Engineer: The target is a bacterial Schlafen AlbA-2 domain-containing protein: METQNIEYKPSWRDEYLKVIVAFANKDGGELIIGVDDNGHPIGVNKSKKLLEDIPNKIRNILGIIPSVKIEKVEDKDIIHIFINPSSVSISHNGKYYIRSGSNSFELKGEELTNFLIEKSGKTWDEFVEAKAGFKDINLKTIDEFKKYAEDRIPSIVAEKDCQTILEKLNLQEDKKLKKAAILLFGKNPQ

The starting design is a 94-residue minibinder: SPPTMADVTEEEQEQFMERARKIAEAAEAAKGNPRLEKEFRKVMIILWLLAEARIPLSTGIEMLEVLAKNLEGKNREVILDQVSFLKELNKKHN

Backbone model:
């Protein structure tokens, strides 16, 4: 039975990337390929190729790292695609989707605006707290900002100077961290 | 696909960021006023989403116009200057 967190499909189609977006933007979920509408196994052809292609498409197109597993039921190959909730909003071709009941809906207008502000506000607030922490010696806030940068600039973990942090971000061309840093620290007193 | 900041030139992105920094200055000056802080927080989030090309230019324009109506004087003017620039970009790249 399909739910807000479970979707059944008989075969893979690229249009199901919108279902994956909808899972990521809400509570996460599981897309099961090779089953009928009631969840009964029917199997997929070329399961080994799909096991390679599906995660590559999800990663390259959506920027999400899925967990993709194959299960053999009654000599039929069933593919399970597990999607965690995303901490940031996810789009496909500039469109945003969420789960509501067993369906995936495109967000538009005021609903999209509220979703984007709510989804991105926690991350933005963390950047703002990191900026305040430099002035008030808040080690937890400084650690949170460095965690966003750590994978891209490992040396930033030891860095406490705002200007040096900005210089390291410029050298690495990390657009996400660079844009947030410019908005928060870009007013240079020089 | 509607245009985003990823579709504009590097010079145009720099001009967007310069206007965004002026809005950030106004947001900093508004500290101590809870109403203004709340409104500028929403504005800064939208500017950030635009800068990362996470929303179309047209979506950012619409959102910033609505938010600007909740502000007045120089605070409104600085946001509308960004909106005017974004409208120019949206027309050019659409």
């Amino acid at each position: 039975m399909e739910t807000q967190n479970i979707e059944y499909k008989p075969s893979w189609r690229d249009e199901y990337l919108k279902v994956i977006v909808a899972f990521a933007n809400k509570d996460g979920g599981e897309l099961i390929i090779g089953v009928d509408d009631n969840g009964h196994p029917i199997g997929v052809n070329k399961s080994k190729k799909l096991l390679e292609d599906i995660p590559n498409k999800i990663r390259n197109i959506l920027g999400i790292i899925p967990s993709v597993k194959i299960e053999k039921v009654e000599d039929k190959d069933i593919i399970h695609i597990f999607i965690n909730p995303s901490s940031v909003s996810i789009s496909h071709n500039g469109k945003y989707y969420i789960r509501s009941g067993s369906n995936s809906f495109e967000l538009k207008g005021e609903e999209l605006t509220n979703f984007l502000i709510e989804k991105s506000g926690k991350t933005w607030d963390e950047f703002v707290e990191a900026k305040a922490g430099f002035k008030d010696i808040n080690l937890k806030t400084i650690d949170e900002f460095k965690k966003y940068a750590e994978d891209r600039i490992p040396s930033i973990v030891a860095e406490k100077d705002c200007q040096t942090i900005l210089e390291k971000l410029n050298l690495q061309e990390d657009k996400k961290l660079k844009k947030a840093a410019i908005l928060l620290f870009g007013k240079n007193p020089q | 696909s509607p245009p985003t900041m990823a579709d504009v030139t590097e010079e145009e992105q720099e001009q967007f960021m310069e206007r965004a920094r002026k809005i950030a200055e106004a947001a900093e000056a508004a500290k101590g006023n809870p109403r203004l802080e709340k409104e500028f927080r929403k504005v800064m989030i939208i500017l950030w989403l635009l800068a990362e090309a996470r929303i179309p230019l047209s979506t950012g324009i619409e959102m910033l116009e609505v938010l600007a109506k909740n502000l007045e004087g120089k605070n409104r003017e600085v946001i509308l200057d960004q909106v005017s620039f974004l409208k120019e970009l949206n027309k050019k790249h659409n």

Where do they meet?

Analyst: Mostly on target helices. Binder helix 2 lays Met44, Ile45 and Trp48 across a hydrophobic patch that includes target Ile117, Trp124 and Leu183, bordered by Asp125, Lys176 and Lys179. Helix 1 reaches target Ile182, and helix 3 reaches target Thr113. All structures and outcomes here are computed, with no experiment to confirm them.

Engineer: What happens with binder glutamate 88 to lysine?

Analyst: It is predicted to strengthen binding, and this becomes the working design. Neither side chain, on helix 4, keeps hold of the target. Elsewhere, binder Pro2 gains contact with target Asn93 and Gly94, while binder Arg54 loses a backbone hydrogen bond to target Tyr96. The contacts don't clearly explain the gain.

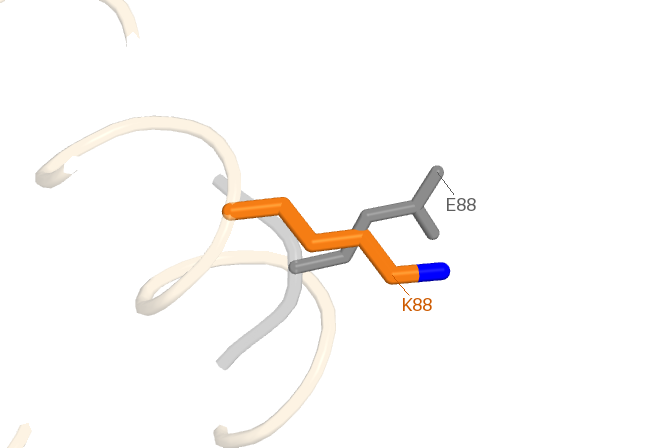
Glutamate 88 to lysine, old side chain gray and new orange, with no target residue near enough to appear in blue. Only one of the repeated predictions is pictured each time, with dashes for its possible hydrogen bonds; the text goes by what most predictions agree on, which may be fewer bonds.

Engineer: And glutamate 52 to isoleucine with arginine 54 to lysine?

Analyst: Computed binding goes down sharply, so both swaps are dropped. Glu52 on helix 2 lay against target Lys176 and Lys179, and Arg54 in the following loop touched target Val88, near Lys176. The new design cannot be placed reliably. Removing an acid beside lysines is a plausible cause, though the swaps aren't separated.

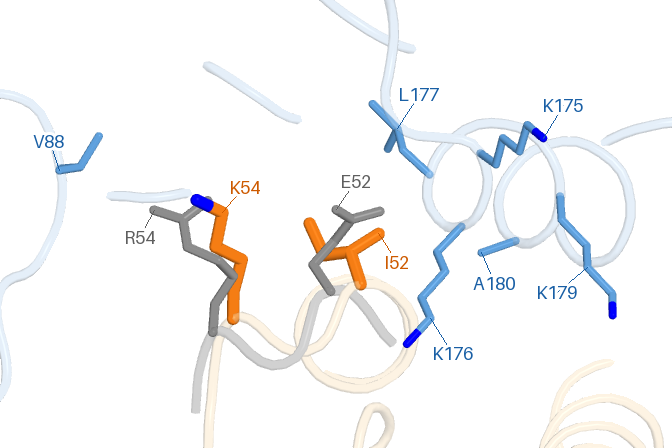
Glutamate 52 to isoleucine and arginine 54 to lysine, with target Val88, Lys176 and Lys179.

Engineer: What about methionine 63 to serine with phenylalanine 85 to histidine?

Analyst: That comes out far ahead in the prediction and becomes the working design, keeping Lys88. Met63 on helix 3 rested on target Leu112, Thr113 and Leu116; serine touches Thr113 and hydrogen-bonds to it. Binder Glu62 and Val66 now reach target Gly109 and Glu110, although binder Glu28 loses its salt bridge to target Lys131. A smaller side chain may let helix 3 settle closer. Position 85 on helix 4 has no lasting contact either way, but could still contribute.

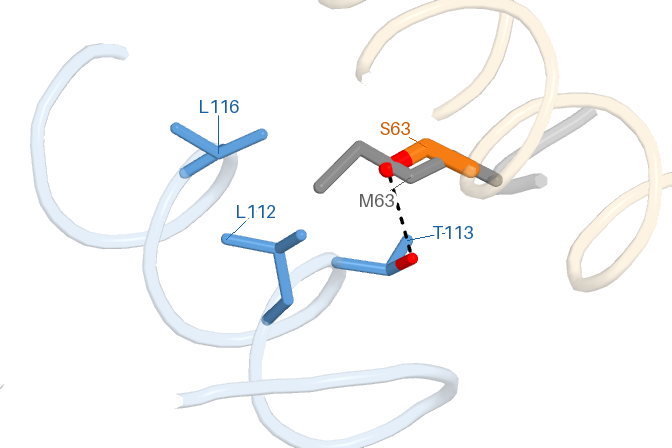
Methionine 63 to serine, with target Leu112, Thr113 and Leu116.

Engineer: Proline 2 to isoleucine, together with threonine 59 to serine?

Analyst: Predicted binding is about the same, so neither is kept. Ile2 meets target Asn93 and Gly94 from its loop, as proline did. On helix 3, Thr59 sat against target Tyr96 and Leu112, which serine, a methyl group smaller, only grazes. Binder Ile46 gains contact with target Ile117.

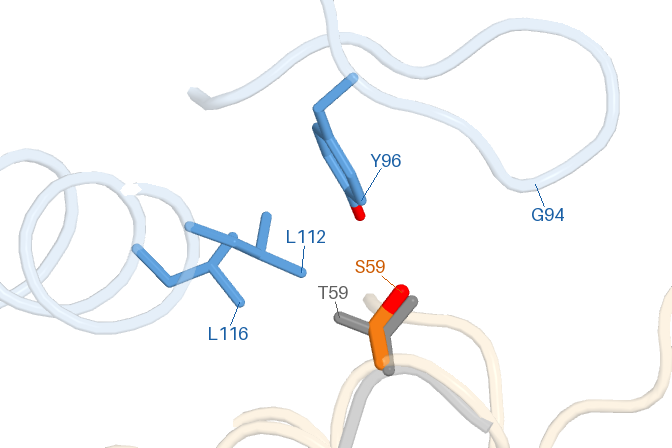
Threonine 59 to serine, with target Gly94, Tyr96 and Leu112.

Engineer: How about tryptophan 48 to phenylalanine with serine 63 to valine?

Analyst: Expected affinity hardly moves, and the working design stays. Phe48 keeps tryptophan's contacts with target Trp124 and Ala180 but loses Thr123. Val63 gives up the hydrogen bond and rests on target Leu112 and Thr113. Unless the swaps offset each other, a smaller aromatic ring serves at 48, and compactness matters more than hydrogen bonding at 63.

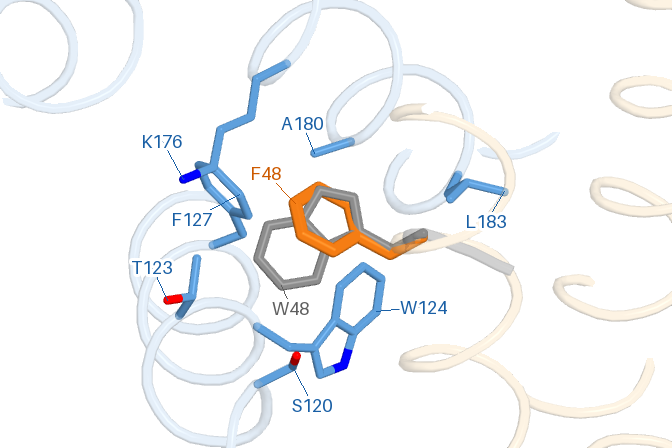
Tryptophan 48 to phenylalanine, with target Thr123, Trp124 and Ala180.

Engineer: What does arginine 54 to glutamate do?

Analyst: It comes out level in the prediction and isn't carried forward. In the working design, Arg54 only brushes target Tyr96; glutamate brushes both Tyr96 and Lys176. Contacts elsewhere are traded, including a new backbone hydrogen bond between binder Ala51 and target Lys179. Charge at 54 seems to matter little.

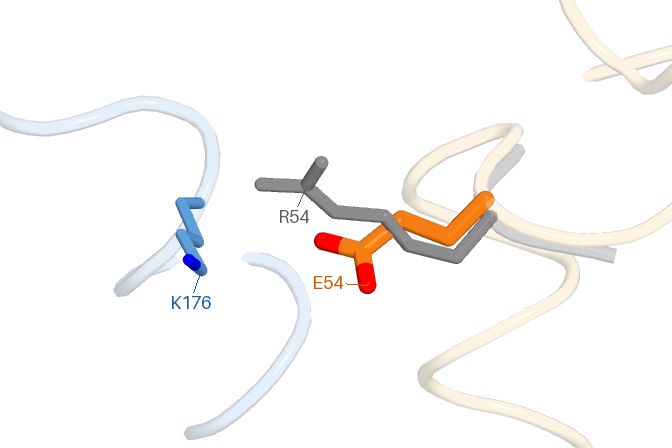
Arginine 54 to glutamate, with target Lys176.

Engineer: And glutamate 25 to asparagine with leucine 67 to glutamate?

Analyst: The pair is expected to reduce affinity and is set aside. Position 25 on helix 1 has no stable target contact before or after. Leu67 on helix 3 covered target Thr113 and Ile117, whereas glutamate keeps only Thr113, and binder Ile46 loses target Leu116. A charge probably suits this hydrophobic surface poorly, though that swap isn't isolated.

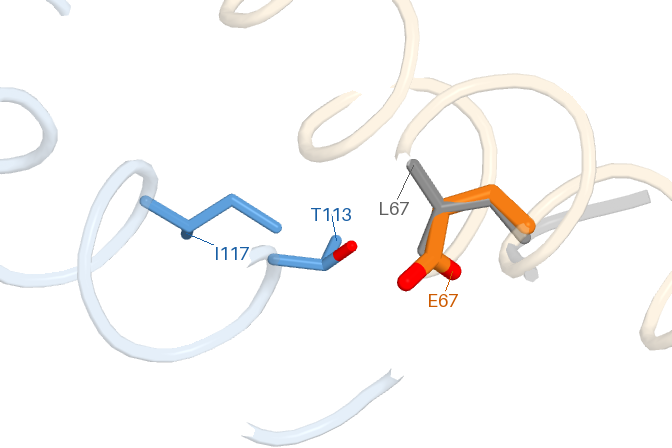
Leucine 67 to glutamate, with target Thr113 and Ile117.

Engineer: Arginine 54 to tryptophan?

Analyst: Computed binding is essentially unchanged, so arginine stays. The large ring skims target Tyr96 just as arginine does. This tolerance suggests that losing binder Glu52 drove the earlier drop, although Lys54 never appears alone.

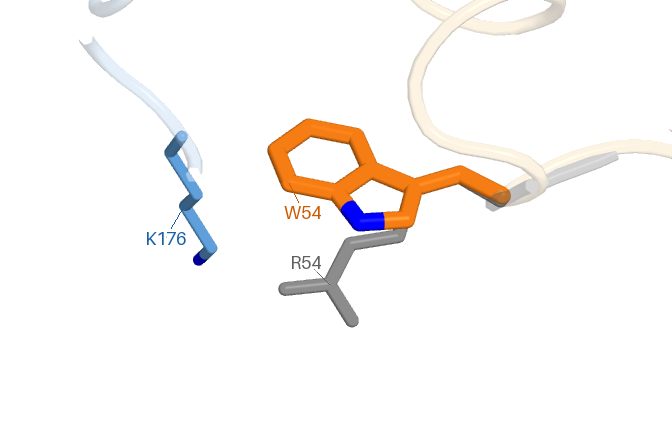
Arginine 54 to tryptophan, with target Lys176.

Engineer: What about proline 2 to isoleucine by itself?

Analyst: It makes no real difference to predicted affinity, and proline stays. Both residues lie against target Asn93 and Gly94, so that loop contact apparently doesn't need proline's rigid ring.

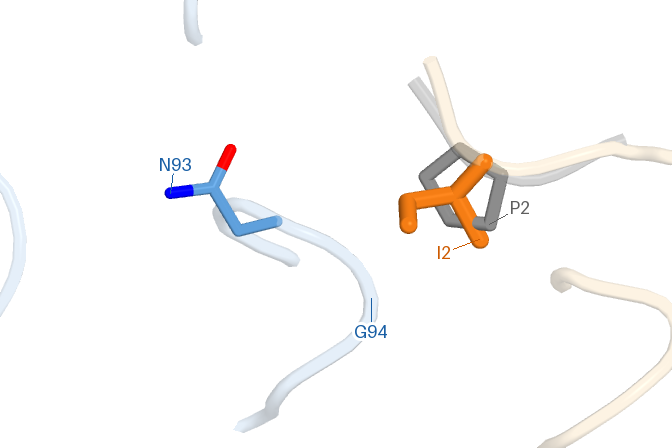
Proline 2 to isoleucine, with target Asn93 and Gly94.

Engineer: Arginine 21 to methionine, along with serine 63 to asparagine?

Analyst: Together they are predicted to weaken binding greatly, and neither is kept. Met21 on helix 1 retains arginine's contacts with target Gly186 and Lys187 and adds Ile182. Asn63 still hydrogen-bonds to target Thr113 and adds a bond to its backbone. These contacts don't explain the loss. Asparagine's extra size or the missing arginine charge could be responsible.

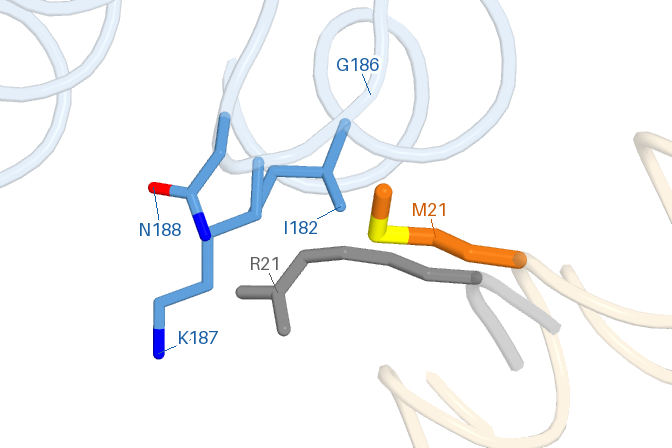
Arginine 21 to methionine, with target Ile182, Gly186 and Lys187.

Engineer: How does tryptophan 48 to valine with isoleucine 55 to phenylalanine fare?

Analyst: It falls far behind in the prediction and is discarded. The binder shifts, and Val48 meets target Ala130 instead of Thr123, Trp124 and Ala180. Binder Met44 also loses target Trp124 and Leu183. Loop residue 55 touches target Leu116 either way. Valine is probably too small to replace the ring, though the bulkier Phe55 may contribute.

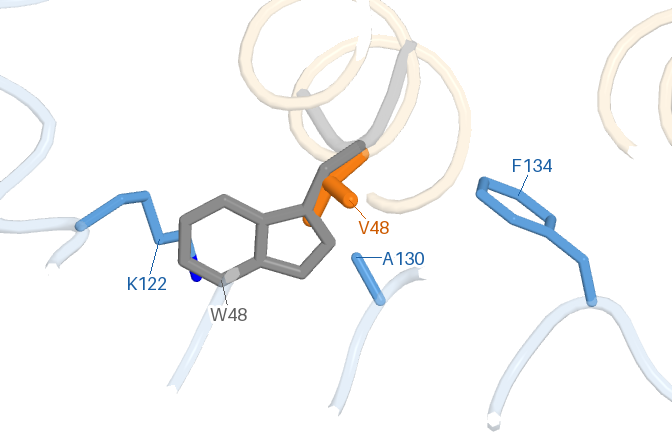
Tryptophan 48 to valine, the old binder laid onto the new pose, with target Lys122, Ala130 and Phe134.

Engineer: And alanine 51 to valine?

Analyst: Computed binding holds roughly steady, so the working design is unchanged. Ala51 on helix 2 touched target Lys179, while valine has no persistent partner. That contact appears dispensable.

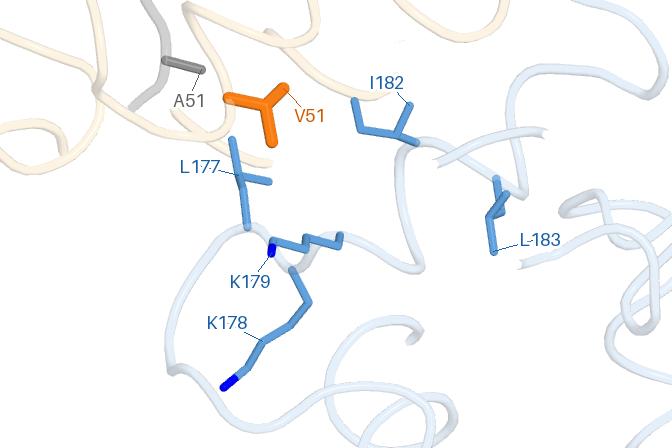
Alanine 51 to valine, with target Lys179, Ile182 and Leu183.

Engineer: Alanine 20 to serine with tryptophan 48 to glycine?

Analyst: Computed binding goes down, and both are dropped. On helix 1, residue 20 trades a faint contact with target Leu183 for one with Leu184. Gly48, lacking a side chain, loses target Thr123 and Ala180 and scarcely reaches Trp124. The binder shifts, and its Met17, Met44 and Ile45 each lose a hydrophobic contact. This again suggests that the ring at 48 seats the binder.

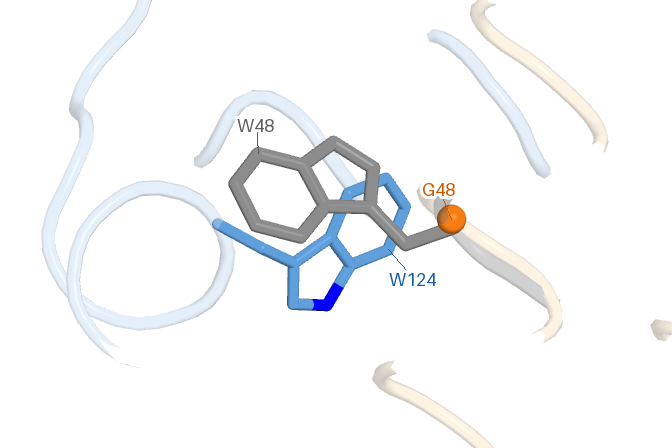
Tryptophan 48 to glycine, the old binder laid onto the new pose, with target Trp124.

Engineer: What happens with serine 63 to phenylalanine?

Analyst: This swap is expected to reduce affinity severely, so serine stays. Where serine hydrogen-bonded to target Thr113, the new design has no dependable bound arrangement. The rigid ring likely cannot fit between helix 3 and the target.

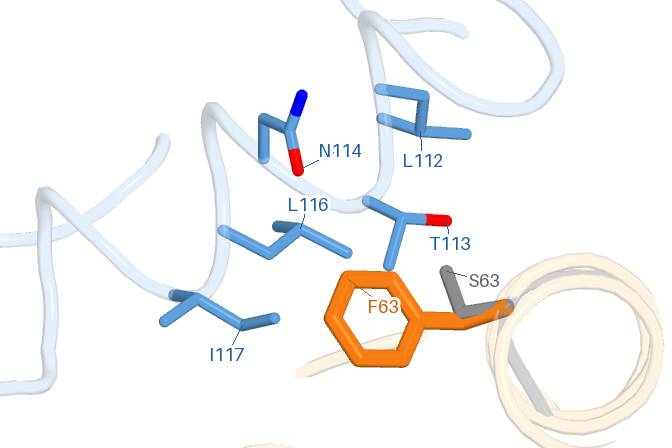
Serine 63 to phenylalanine, the variant laid onto the earlier pose, with target Leu112, Thr113 and Leu116.

Engineer: Valine 78 to alanine?

Analyst: The prediction is about even, and the swap isn't adopted. Neither residue on helix 4 engages the target consistently. Binder Glu28 regains its salt bridge to target Lys131, without evident benefit.

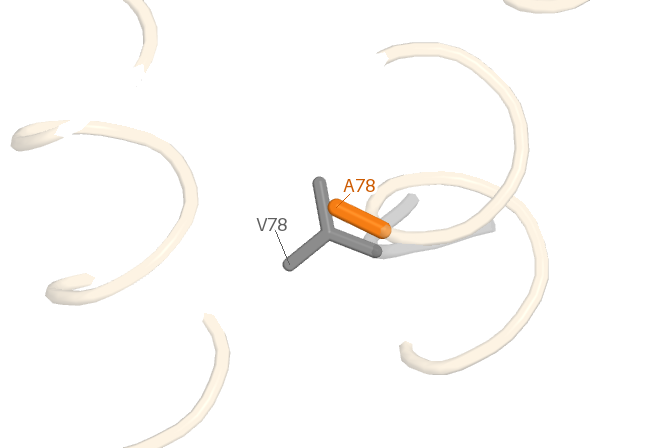
Valine 78 to alanine, with no target residue close enough to draw.

Engineer: And methionine 44 to phenylalanine with leucine 49 to tryptophan?

Analyst: The pair is predicted to weaken binding substantially and is dropped. Met44 touched target Trp124 and Leu183; phenylalanine keeps only Leu183. Trp49 rests on target Ser120, as leucine did, and adds a hydrogen bond to it. This face of helix 2 may lack room for more rings, but either swap could be the cause.

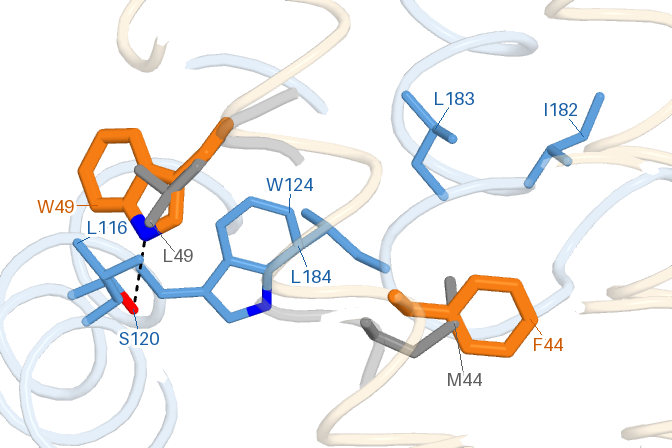
Leucine 49 to tryptophan and methionine 44 to phenylalanine, with target Ser120, Trp124 and Leu183.

Engineer: Which design is best overall?

Analyst: The one carrying glutamate 88 to lysine, methionine 63 to serine and phenylalanine 85 to histidine. It comes out far ahead of the start in the prediction, with a confidently modelled interface.

Its sequence is: SPPTMADVTEEEQEQFMERARKIAEAAEAAKGNPRLEKEFRKVMIILWLLAEARIPLSTGIESLEVLAKNLEGKNREVILDQVSHLKKLNKKHN

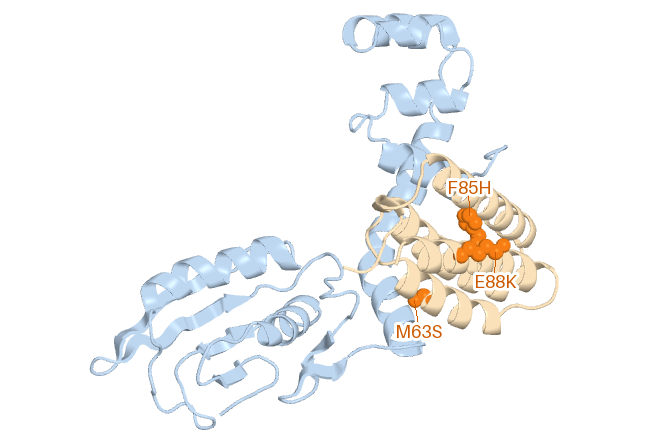
The final complex, target pale blue and binder pale orange, with side chains that differ from the start as orange spheres.

Engineer: So what does this target want from a binder?

Analyst: The predictions favor an aromatic residue at binder position 48 against target Trp124 and Ala180, flanked by nonaromatic hydrophobic residues such as Met44, Ile45 and Leu49. On helix 3, they favor compact serine or valine at 63 facing target Thr113, and leucine at 67 against target Ile117. They also support keeping binder Glu52 near target Lys176, and possibly binder Arg21. Much of this is inferred from paired swaps.

Binder positions 2, 51 and 78 tolerate the swaps seen, and 54 accepts glutamate or tryptophan. The predictions argue against bulk at 63 and, less directly, against small residues at 48, an acid at 67, and rings at both 44 and 49, even where a hydrogen bond is gained.